This set of variants concerns binders to the acylphosphatase from Thermodesulfobium.

Target sequence: MTLYAKVIGKVQGVYFRAFTQKIARELDLRGTVRNLSDGSVEVVAVGEEEKINKLIKELKKGSPGSKVIDIEIKKDKHDLDFEDFKIVY

Starting binder sequence, the first template: MSERLKEEIKKKAKEYAEVFGKSEEEIIEALEEIAGKSEEEILEIFDNKSDDESLEILLDKGWLKIQ

Co-folded model of the target and the binder:
């Protein structure tokens, strides 16, 4: 399963990408996290649905300095091909 | 290690500990190990990169191992 999430709020400049990468790797998820130009954070995660649902819960909590207002979620049963979970720029 | 770097390590450790759910002592030990190998390089990162980017660089280089 592939998650496409757009995290909206105070989510840049608050260690959100490192927080996301750590959690995704702990959950054996692959994919990417990046800052978008509109101030949001894009998360793409590939793995088991149970683990993806756990990631969504952690994204809602956010990093210690963040304030997550909304998350736009799209799920797809097609698995994208990633080897690791990486921060991209 | 310089006093300036010691102070910067304490500040970063407090922040990084919250992000990773680790003790400040664990993060201090990890950062001090990096500094022992390349004090000038870690200072260059802290001085010239944002707080977010500094952490991301240390992780990407494999220098900061918290798991």

Every structure and every binding effect described here is a computer prediction; nothing has been measured.

Problem: The first variant is E15L + E18D, both in the binder's helix 1. In the template, Glu15 hydrogen-bonds to the target's Tyr15 and lies against it, while Glu18 rests on the target's Pro64. What's the predicted binding outcome of E15L + E18D?

Solution: A reduction, and a large one by prediction. The model finds no placement of this variant that can be trusted, so no new contacts can be read. Leucine has no polar group to keep the hydrogen bond to Tyr15, which probably contributes, though the two changes are not separated. The template stays as it was.

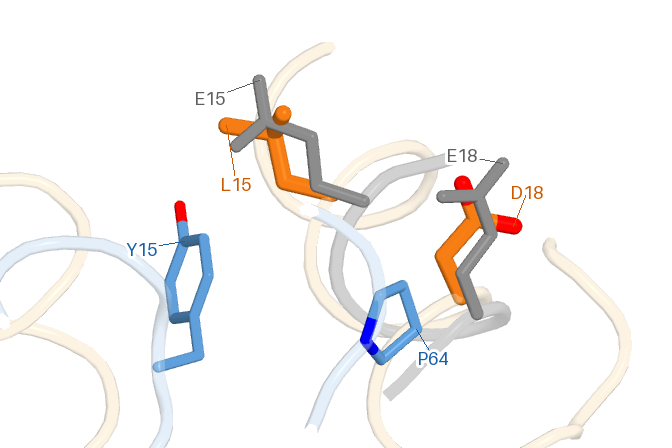
E15L and E18D in close-up, with the old side chains gray, the new ones orange and the target's Tyr15 and Pro64 blue. Here and below, any dashes link polar atoms that lie close in one sampled model; the text follows the consensus of the predictions, so the two can differ.

Problem: Next comes D52L + Q67E. Asp52, in helix 4 of the binder, sits against the target's Gly13, and its side chain hydrogen-bonds to the backbone of the target's Val14 and Tyr15. Gln67, at the binder's tail end, has no steady contact with the target. Does D52L + Q67E leave predicted binding intact?

Solution: No, it is predicted to impair binding severely. No dependable pose emerges, so the new side chains cannot be assigned contacts. The likely reason is that leucine, being nonpolar, cannot replace aspartate's hydrogen bonds to the target backbone. The variant is dropped.

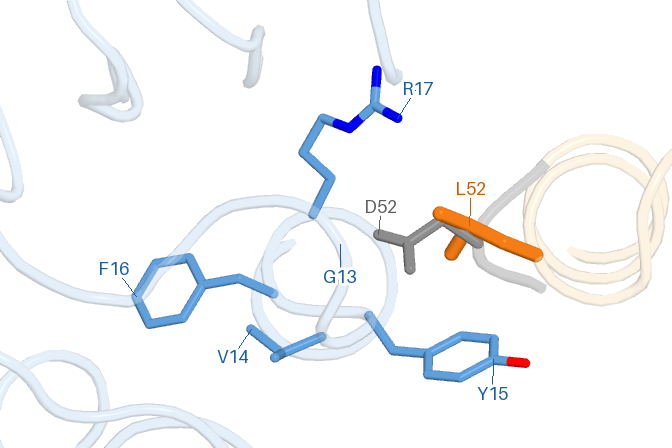
D52L in close-up, with the target's Gly13, Val14, Tyr15, Phe16 and Arg17.

Problem: The variant L55H + Q67D changes helix 4 and the tail. The template's Leu55 nestles against the target's Tyr15 and Ala18; Gln67 again has no lasting contact. I would appreciate it if you could let me know whether the L55H + Q67D substitution tends to improve or spoil predicted binding to the target.

Solution: It tends to spoil it, with a large predicted loss. The modelled complex is too uncertain to show where His55 or Asp67 would go. Histidine is more polar than leucine, so it probably suits this greasy contact less well. The template is unchanged.

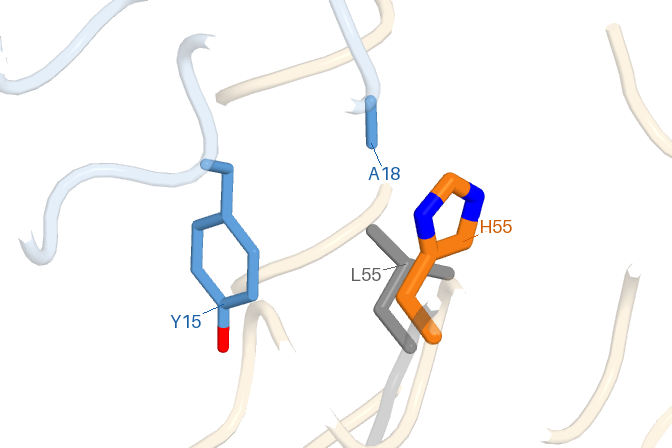
L55H in close-up, with the variant laid onto the earlier design's pose and the target's Tyr15 and Ala18 drawn.

Problem: Now V19I + E56Q. Val19, in helix 1, touches the target's Tyr15 and Phe19. Glu56, in helix 4, forms a salt bridge with the target's Arg17, hydrogen-bonds to its Tyr89 and packs along Arg17 and Ile87. Would V19I + E56Q be a gain or a loss for predicted binding to the target?

Solution: A loss, and a large one in the model. The binder's position is no longer predicted reliably. Glutamine is close to glutamate in size but uncharged, so it cannot keep the salt bridge with Arg17; that probably matters, although V19I may share the blame. Neither change is kept.

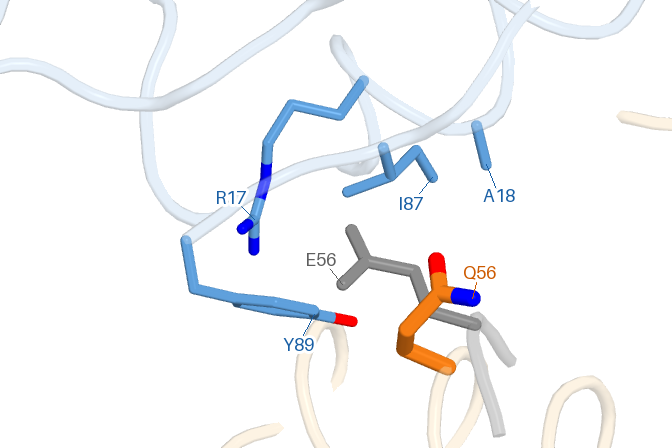
E56Q in close-up, with the target's Arg17, Ala18, Ile87 and Tyr89.

Problem: The variant D60E + I66V alters the end of helix 4 and the tail loop. Neither Asp60 nor Ile66 has a steady contact with the target. Gain, loss or no change in predicted binding from D60E + I66V?

Solution: Gain, a plain one by prediction. Glu60 and Val66 do not touch the target steadily either, so the contacts leave the improvement unexplained. Both changes are conservative, one keeping the negative charge and the other the nonpolar character. They are carried forward together into the new template.

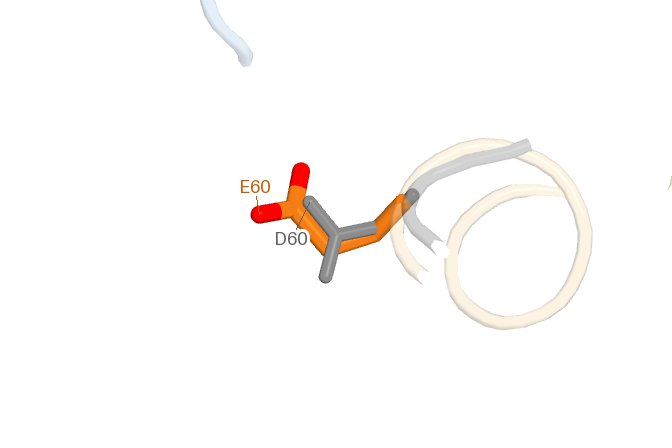
D60E in close-up, with no target residue near enough to be drawn.

Problem: On that template comes K22M + I42L. The binder's Lys22 lies in a loop after helix 1 and Ile42 in helix 3, and neither has a steady contact with the target. What's the predicted binding outcome of K22M + I42L?

Solution: An improvement, again a plain one in the prediction. Met22 and Leu42 remain clear of the target. Elsewhere, the binder's Phe20 now reaches the target's Ala18, and its Val66 settles on the target's Lys22. These added contacts may help, but how the changes produce them is not evident. Both join the template.

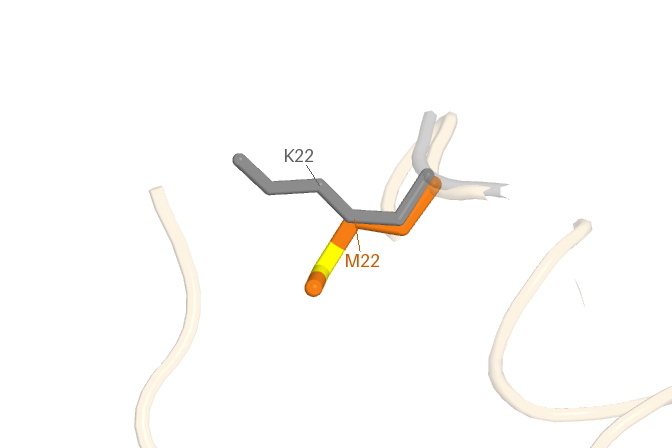
K22M in close-up, with no target residue near enough to be drawn.

Problem: Consider D52E + Q67N. Asp52 now packs on the target's Gly13 and Tyr15, and its side chain still bonds to the backbone of Val14 and Tyr15. Gln67 now makes a hydrogen bond to the target's Lys22 through its own backbone. Does D52E + Q67N leave predicted binding intact?

Solution: No, it impairs binding, and the predicted drop is large. Glu52 still packs on Gly13 and Tyr15 but bonds to the backbone of Gly13 and Tyr15, no longer Val14. Asn67 only grazes the target's Lys22 and Glu26. The binder's Asp51 loses Tyr15, and its Glu56 loses its packing on Arg17. Glutamate keeps the charge but is longer, which may upset a close fit. The template stands.

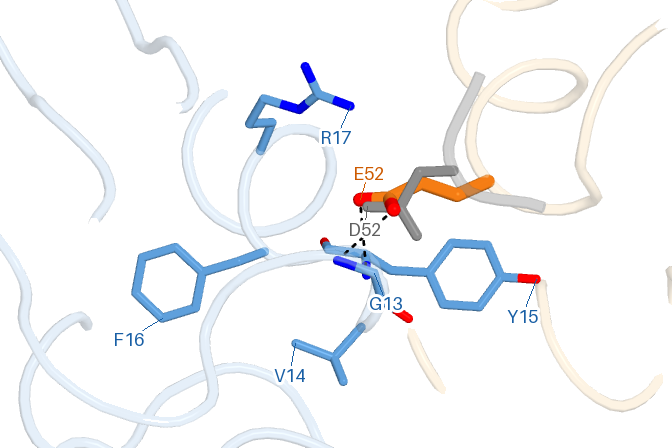
D52E in close-up, with the target's Gly13, Val14, Tyr15, Phe16 and Arg17.

Problem: The variant E15N + A30K pairs helix 1 with helix 2. Glu15 hydrogen-bonds to the target's Tyr15 and packs on it; Ala30 has no steady contact. I would appreciate it if you could let me know whether the E15N + A30K substitution tends to improve or spoil predicted binding to the target.

Solution: It tends to spoil it, by a plain predicted margin. Asn15 keeps both kinds of contact with Tyr15, and Lys30 stays away from the target. Asp52 gains a bond to the backbone of Gly13, while Phe20 loses Ala18. Asparagine is shorter and uncharged, which may make it a weaker substitute, but A30K could also contribute. The template is retained.

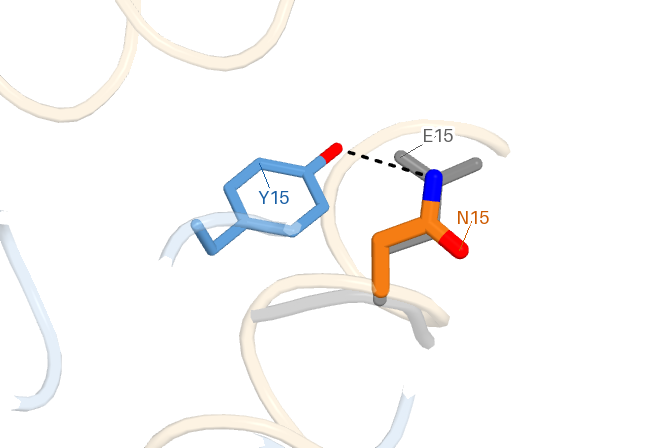
E15N in close-up, with the target's Tyr15.

Problem: Here the variant is E56L + V66Q. Glu56 holds the target's Arg17 by a salt bridge, hydrogen-bonds to Tyr89 and packs on Arg17, Ile87 and Tyr89. Val66 rests on the target's Lys22. Would E56L + V66Q be a gain or a loss for predicted binding to the target?

Solution: A loss, predicted to be large. The model gives no trustworthy arrangement from which to read new contacts. Leucine could still offer a nonpolar surface to Ile87, but it has no charge to pair with Arg17, a probable reason for the drop. V66Q is not tested separately. Both changes are discarded.

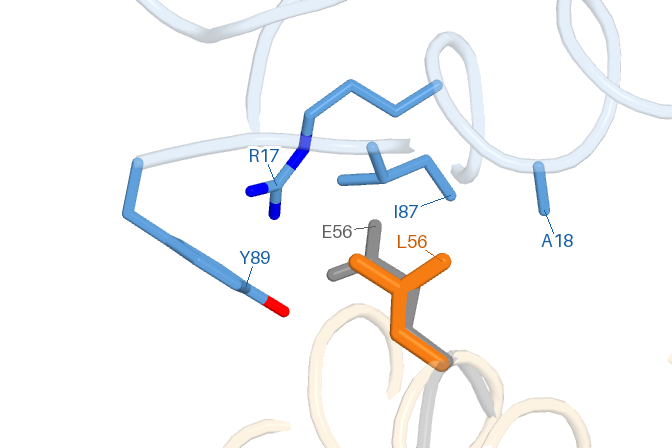
E56L in close-up, with the target's Arg17, Ala18, Ile87 and Tyr89.

Problem: The variant F46Y + Q67N changes helix 3 and the tail. Phe46 has no steady contact with the target, while the backbone of Gln67 hydrogen-bonds to the target's Lys22. Gain, loss or no change in predicted binding from F46Y + Q67N?

Solution: Gain, a plain one in the model. Tyr46 still makes no steady contact. Asn67 now uses its side chain to hydrogen-bond to the backbone of Lys22, and it also packs on the target's Arg25. A short polar side chain seems to suit this spot, though F46Y may contribute. Both changes enter the template.

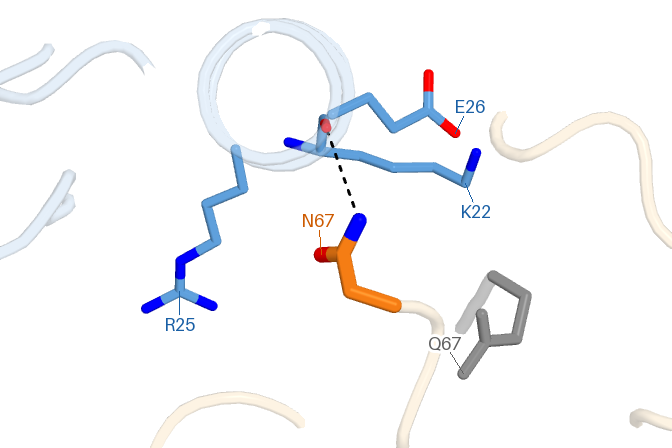
Q67N in close-up, with the target's Lys22, Arg25 and Glu26.

Problem: Two neighbors in helix 4 change in D51P + D52E. Asp51 packs on the target's Tyr15. Asp52 packs on Gly13 and Tyr15 and bonds through its side chain to the backbone of Val14 and Tyr15. What's the predicted binding outcome of D51P + D52E?

Solution: A reduction, large by prediction. Pro51 has only a marginal touch on Tyr15. Glu52 gains a salt bridge with Arg17 and bonds to the backbone of Gly13, Tyr15 and Phe16, yet Glu56 loses its packing on Arg17. The longer glutamate may compete with Glu56 for that arginine, though proline's effect cannot be separated. The template is unaltered.

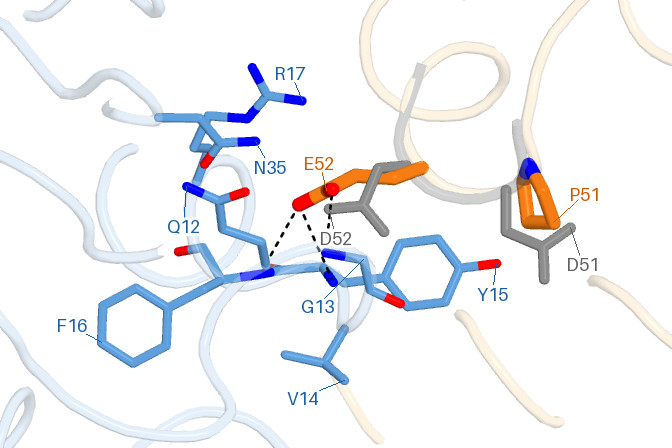
D51P and D52E in close-up, with the target's Gln12, Gly13, Val14, Tyr15, Phe16, Arg17 and Asn35.

Problem: In E18K + N48E, Glu18 of helix 1 lies on the target's Pro64, and Asn48 of helix 3 has no steady contact. Does E18K + N48E leave predicted binding intact?

Solution: Yes, essentially untouched, according to the prediction. Lys18 still lies on Pro64, and Glu48 remains without a steady contact. Proline carries no charge, so contact with it probably depends little on whether the binder's side chain is negative or positive. With no clear advantage, the variant is not carried forward.

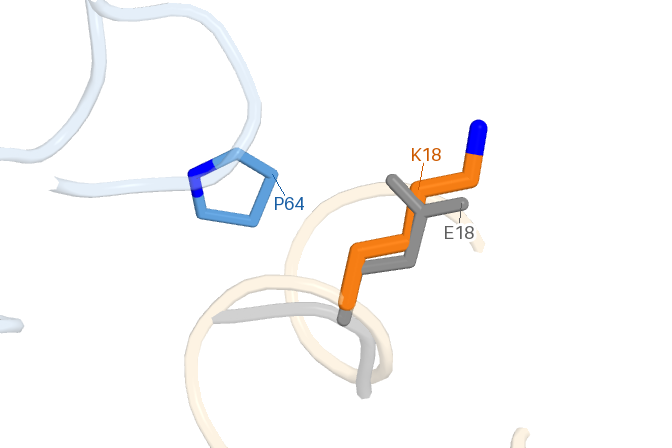
E18K in close-up, with the target's Pro64.

Problem: E8I is a single change in helix 1, at a position where Glu8 has no steady contact with the target. I would appreciate it if you could let me know whether the E8I substitution tends to improve or spoil predicted binding to the target.

Solution: It tends to improve it, by a plain predicted margin. Ile8 does not touch the target steadily either, but Asn67 now also packs on the target's Lys22. The contacts do not show how a change at position 8 leads to this, so the cause remains open. E8I becomes part of the template.

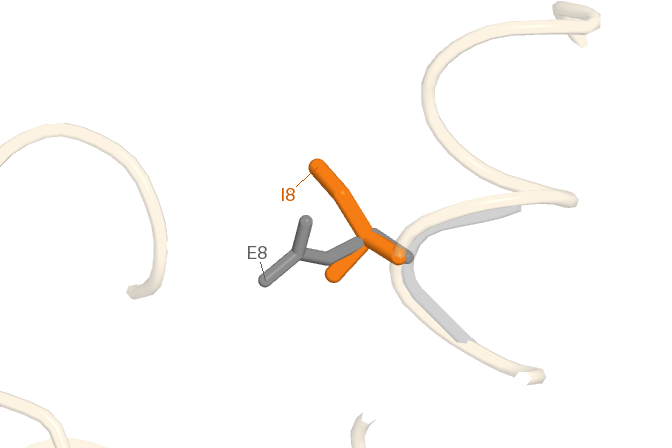
E8I in close-up, with no target residue near enough to be drawn.

Problem: L55I + E56S alters adjacent residues in helix 4. Leu55 packs on the target's Tyr15 and Ala18. Glu56 has its salt bridge to Arg17, its hydrogen bond to Tyr89 and its packing on Arg17 and Ile87. Would L55I + E56S be a gain or a loss for predicted binding to the target?

Solution: A loss, and the model makes it a large one. No pose is predicted firmly enough to describe Ile55 or Ser56 at the interface. Serine is short and uncharged, so losing the pairing with Arg17 is a likely factor. Isoleucine's share is unknown. The template remains in place.

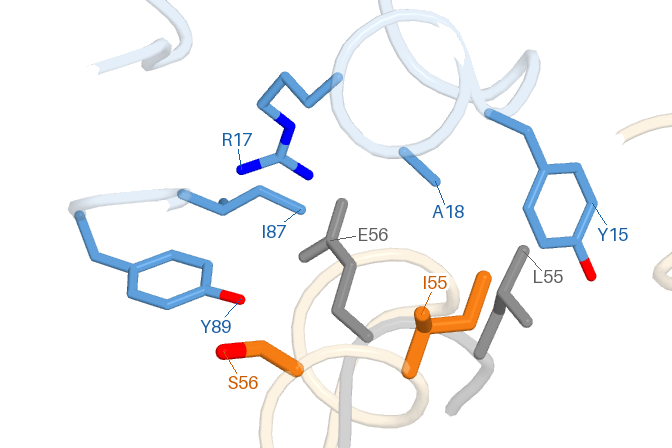
L55I and E56S in close-up, with the target's Tyr15, Arg17, Ala18, Ile87 and Tyr89.

Problem: D52F stands alone. Asp52 packs on the target's Gly13 and Tyr15, and its side chain bonds to the backbone of Val14 and Tyr15. Gain, loss or no change in predicted binding from D52F?

Solution: Loss, a large one by prediction. The complex is not modelled with enough confidence to place Phe52. Phenylalanine is bulky and nonpolar, so it probably cannot stand in for a small side chain that bonds to the backbone. As the only change, D52F accounts for the predicted drop by itself. It is rejected.

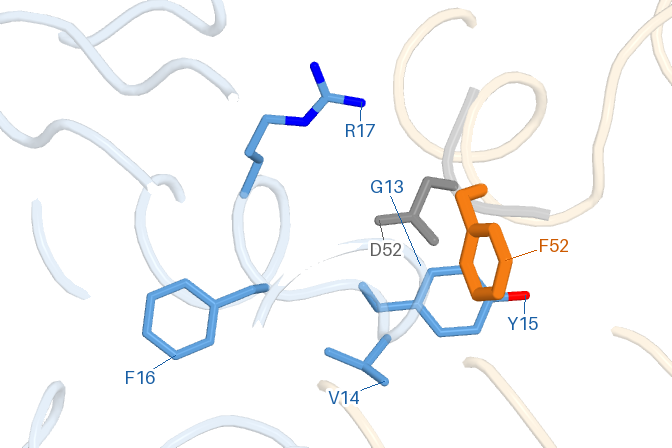
D52F in close-up, with the target's Gly13, Val14, Tyr15, Phe16 and Arg17.

Problem: E15Y + D52V changes two residues that both meet the target's Tyr15. Glu15 hydrogen-bonds to it and packs on it; Asp52 packs on it and on Gly13, and bonds to the backbone of Val14 and Tyr15. What's the predicted binding outcome of E15Y + D52V?

Solution: A reduction, again predicted to be large. Where Tyr15 and Val52 of the binder would sit cannot be said with confidence. Valine has no polar group to replace aspartate's hydrogen bonds, a likely part of the loss; the effect of E15Y is not isolated. The template is kept.

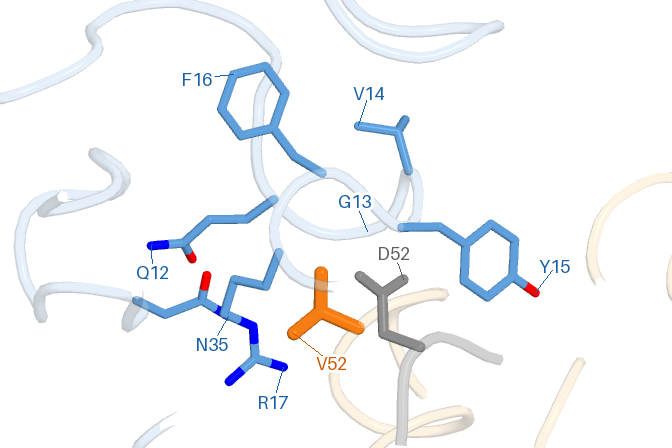
D52V in close-up, with the target's Gln12, Gly13, Val14, Tyr15, Phe16, Arg17 and Asn35.

Problem: E15R + V19I places both changes in helix 1. Glu15 hydrogen-bonds to and packs on the target's Tyr15, while Val19 touches Tyr15 and Phe19. Does E15R + V19I leave predicted binding intact?

Solution: No, it impairs binding, with a large predicted loss. The variant has no reliable modelled position on the target. Arginine reverses the charge at position 15 and is larger, which may be poorly tolerated there, but the added bulk of isoleucine could matter too. Neither change is adopted.

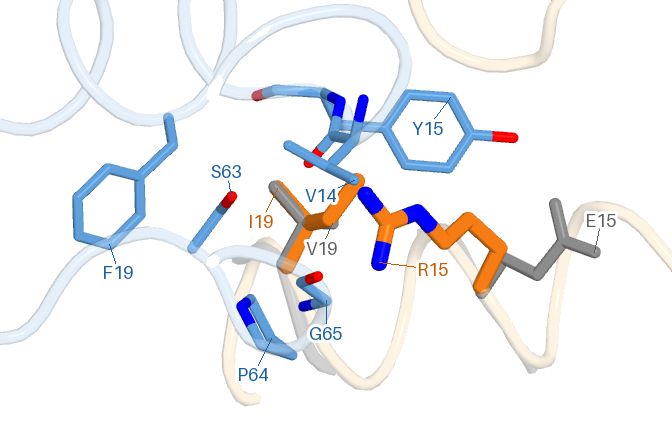
E15R and V19I in close-up, with the variant laid onto the earlier design's pose and the target's Val14, Tyr15, Phe19, Ser63, Pro64 and Gly65 drawn.

Problem: F20E + E56M spans helices 1 and 4. Phe20 packs on the target's Ala18 and Lys22. Glu56 forms the salt bridge with Arg17, hydrogen-bonds to Tyr89 and packs on Arg17 and Ile87. I would appreciate it if you could let me know whether the F20E + E56M substitution tends to improve or spoil predicted binding to the target.

Solution: It tends to spoil it, and the predicted loss is large. The model cannot settle how this variant would sit, so its contacts stay unknown. Methionine is uncharged and cannot pair with Arg17, which probably contributes; replacing aromatic Phe20 with a charged residue may as well. The template does not change.

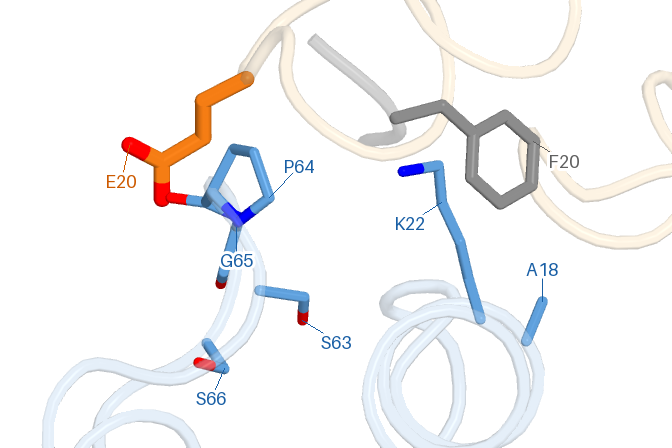
F20E in close-up, with the variant laid onto the earlier design's pose and the target's Ala18, Lys22, Ser63, Pro64, Gly65 and Ser66 drawn.

The best design overall is therefore the template reached with E8I, carrying E8I + K22M + I42L + F46Y + D60E + I66V + Q67N. It is predicted to bind far better than the starting design, and its modelled interface is confident.

Final binder sequence: MSERLKEIIKKKAKEYAEVFGMSEEEIIEALEEIAGKSEEELLEIYDNKSDDESLEILLEKGWLKVN

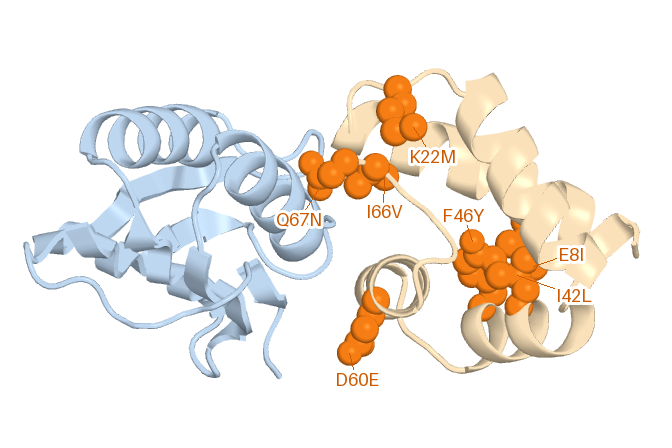
The whole final complex, with the target pale blue, the binder pale orange and the side chains that differ from the start shown as orange spheres.

What does this target want from a binder? The predictions favor two helices meeting around the target's Tyr15 and Arg17. The firmest lesson is at position 52, where a short, negative aspartate bonds to the target's backbone. Phenylalanine alone is predicted to cost a great deal there, and leucine, valine and the longer glutamate also fare badly, though always alongside other changes.

Position 56 favors glutamate, which pairs with Arg17 and reaches Tyr89. Every uncharged replacement tried comes with a large predicted loss, but never by itself. Position 15 likewise favors glutamate against Tyr15; even asparagine, which keeps the contacts, appears in a poorer variant. Leucine at 55, valine at 19 and phenylalanine at 20 supply nonpolar contact and are best left alone, with the caution that their replacements were all tested in pairs. Tyr16, which also packs on Tyr15, is untested.

Position 18 seems tolerant, since either charge can rest on Pro64. At the tail, valine at 66 and asparagine at 67 suit the surface around the target's Lys22 and Arg25. Finally, changes away from the interface can also bring predicted gains, as E8I does alone, even when the contacts do not explain why. What to avoid is trading the charged or hydrogen-bonding residues at 15, 52 and 56 for greasy ones.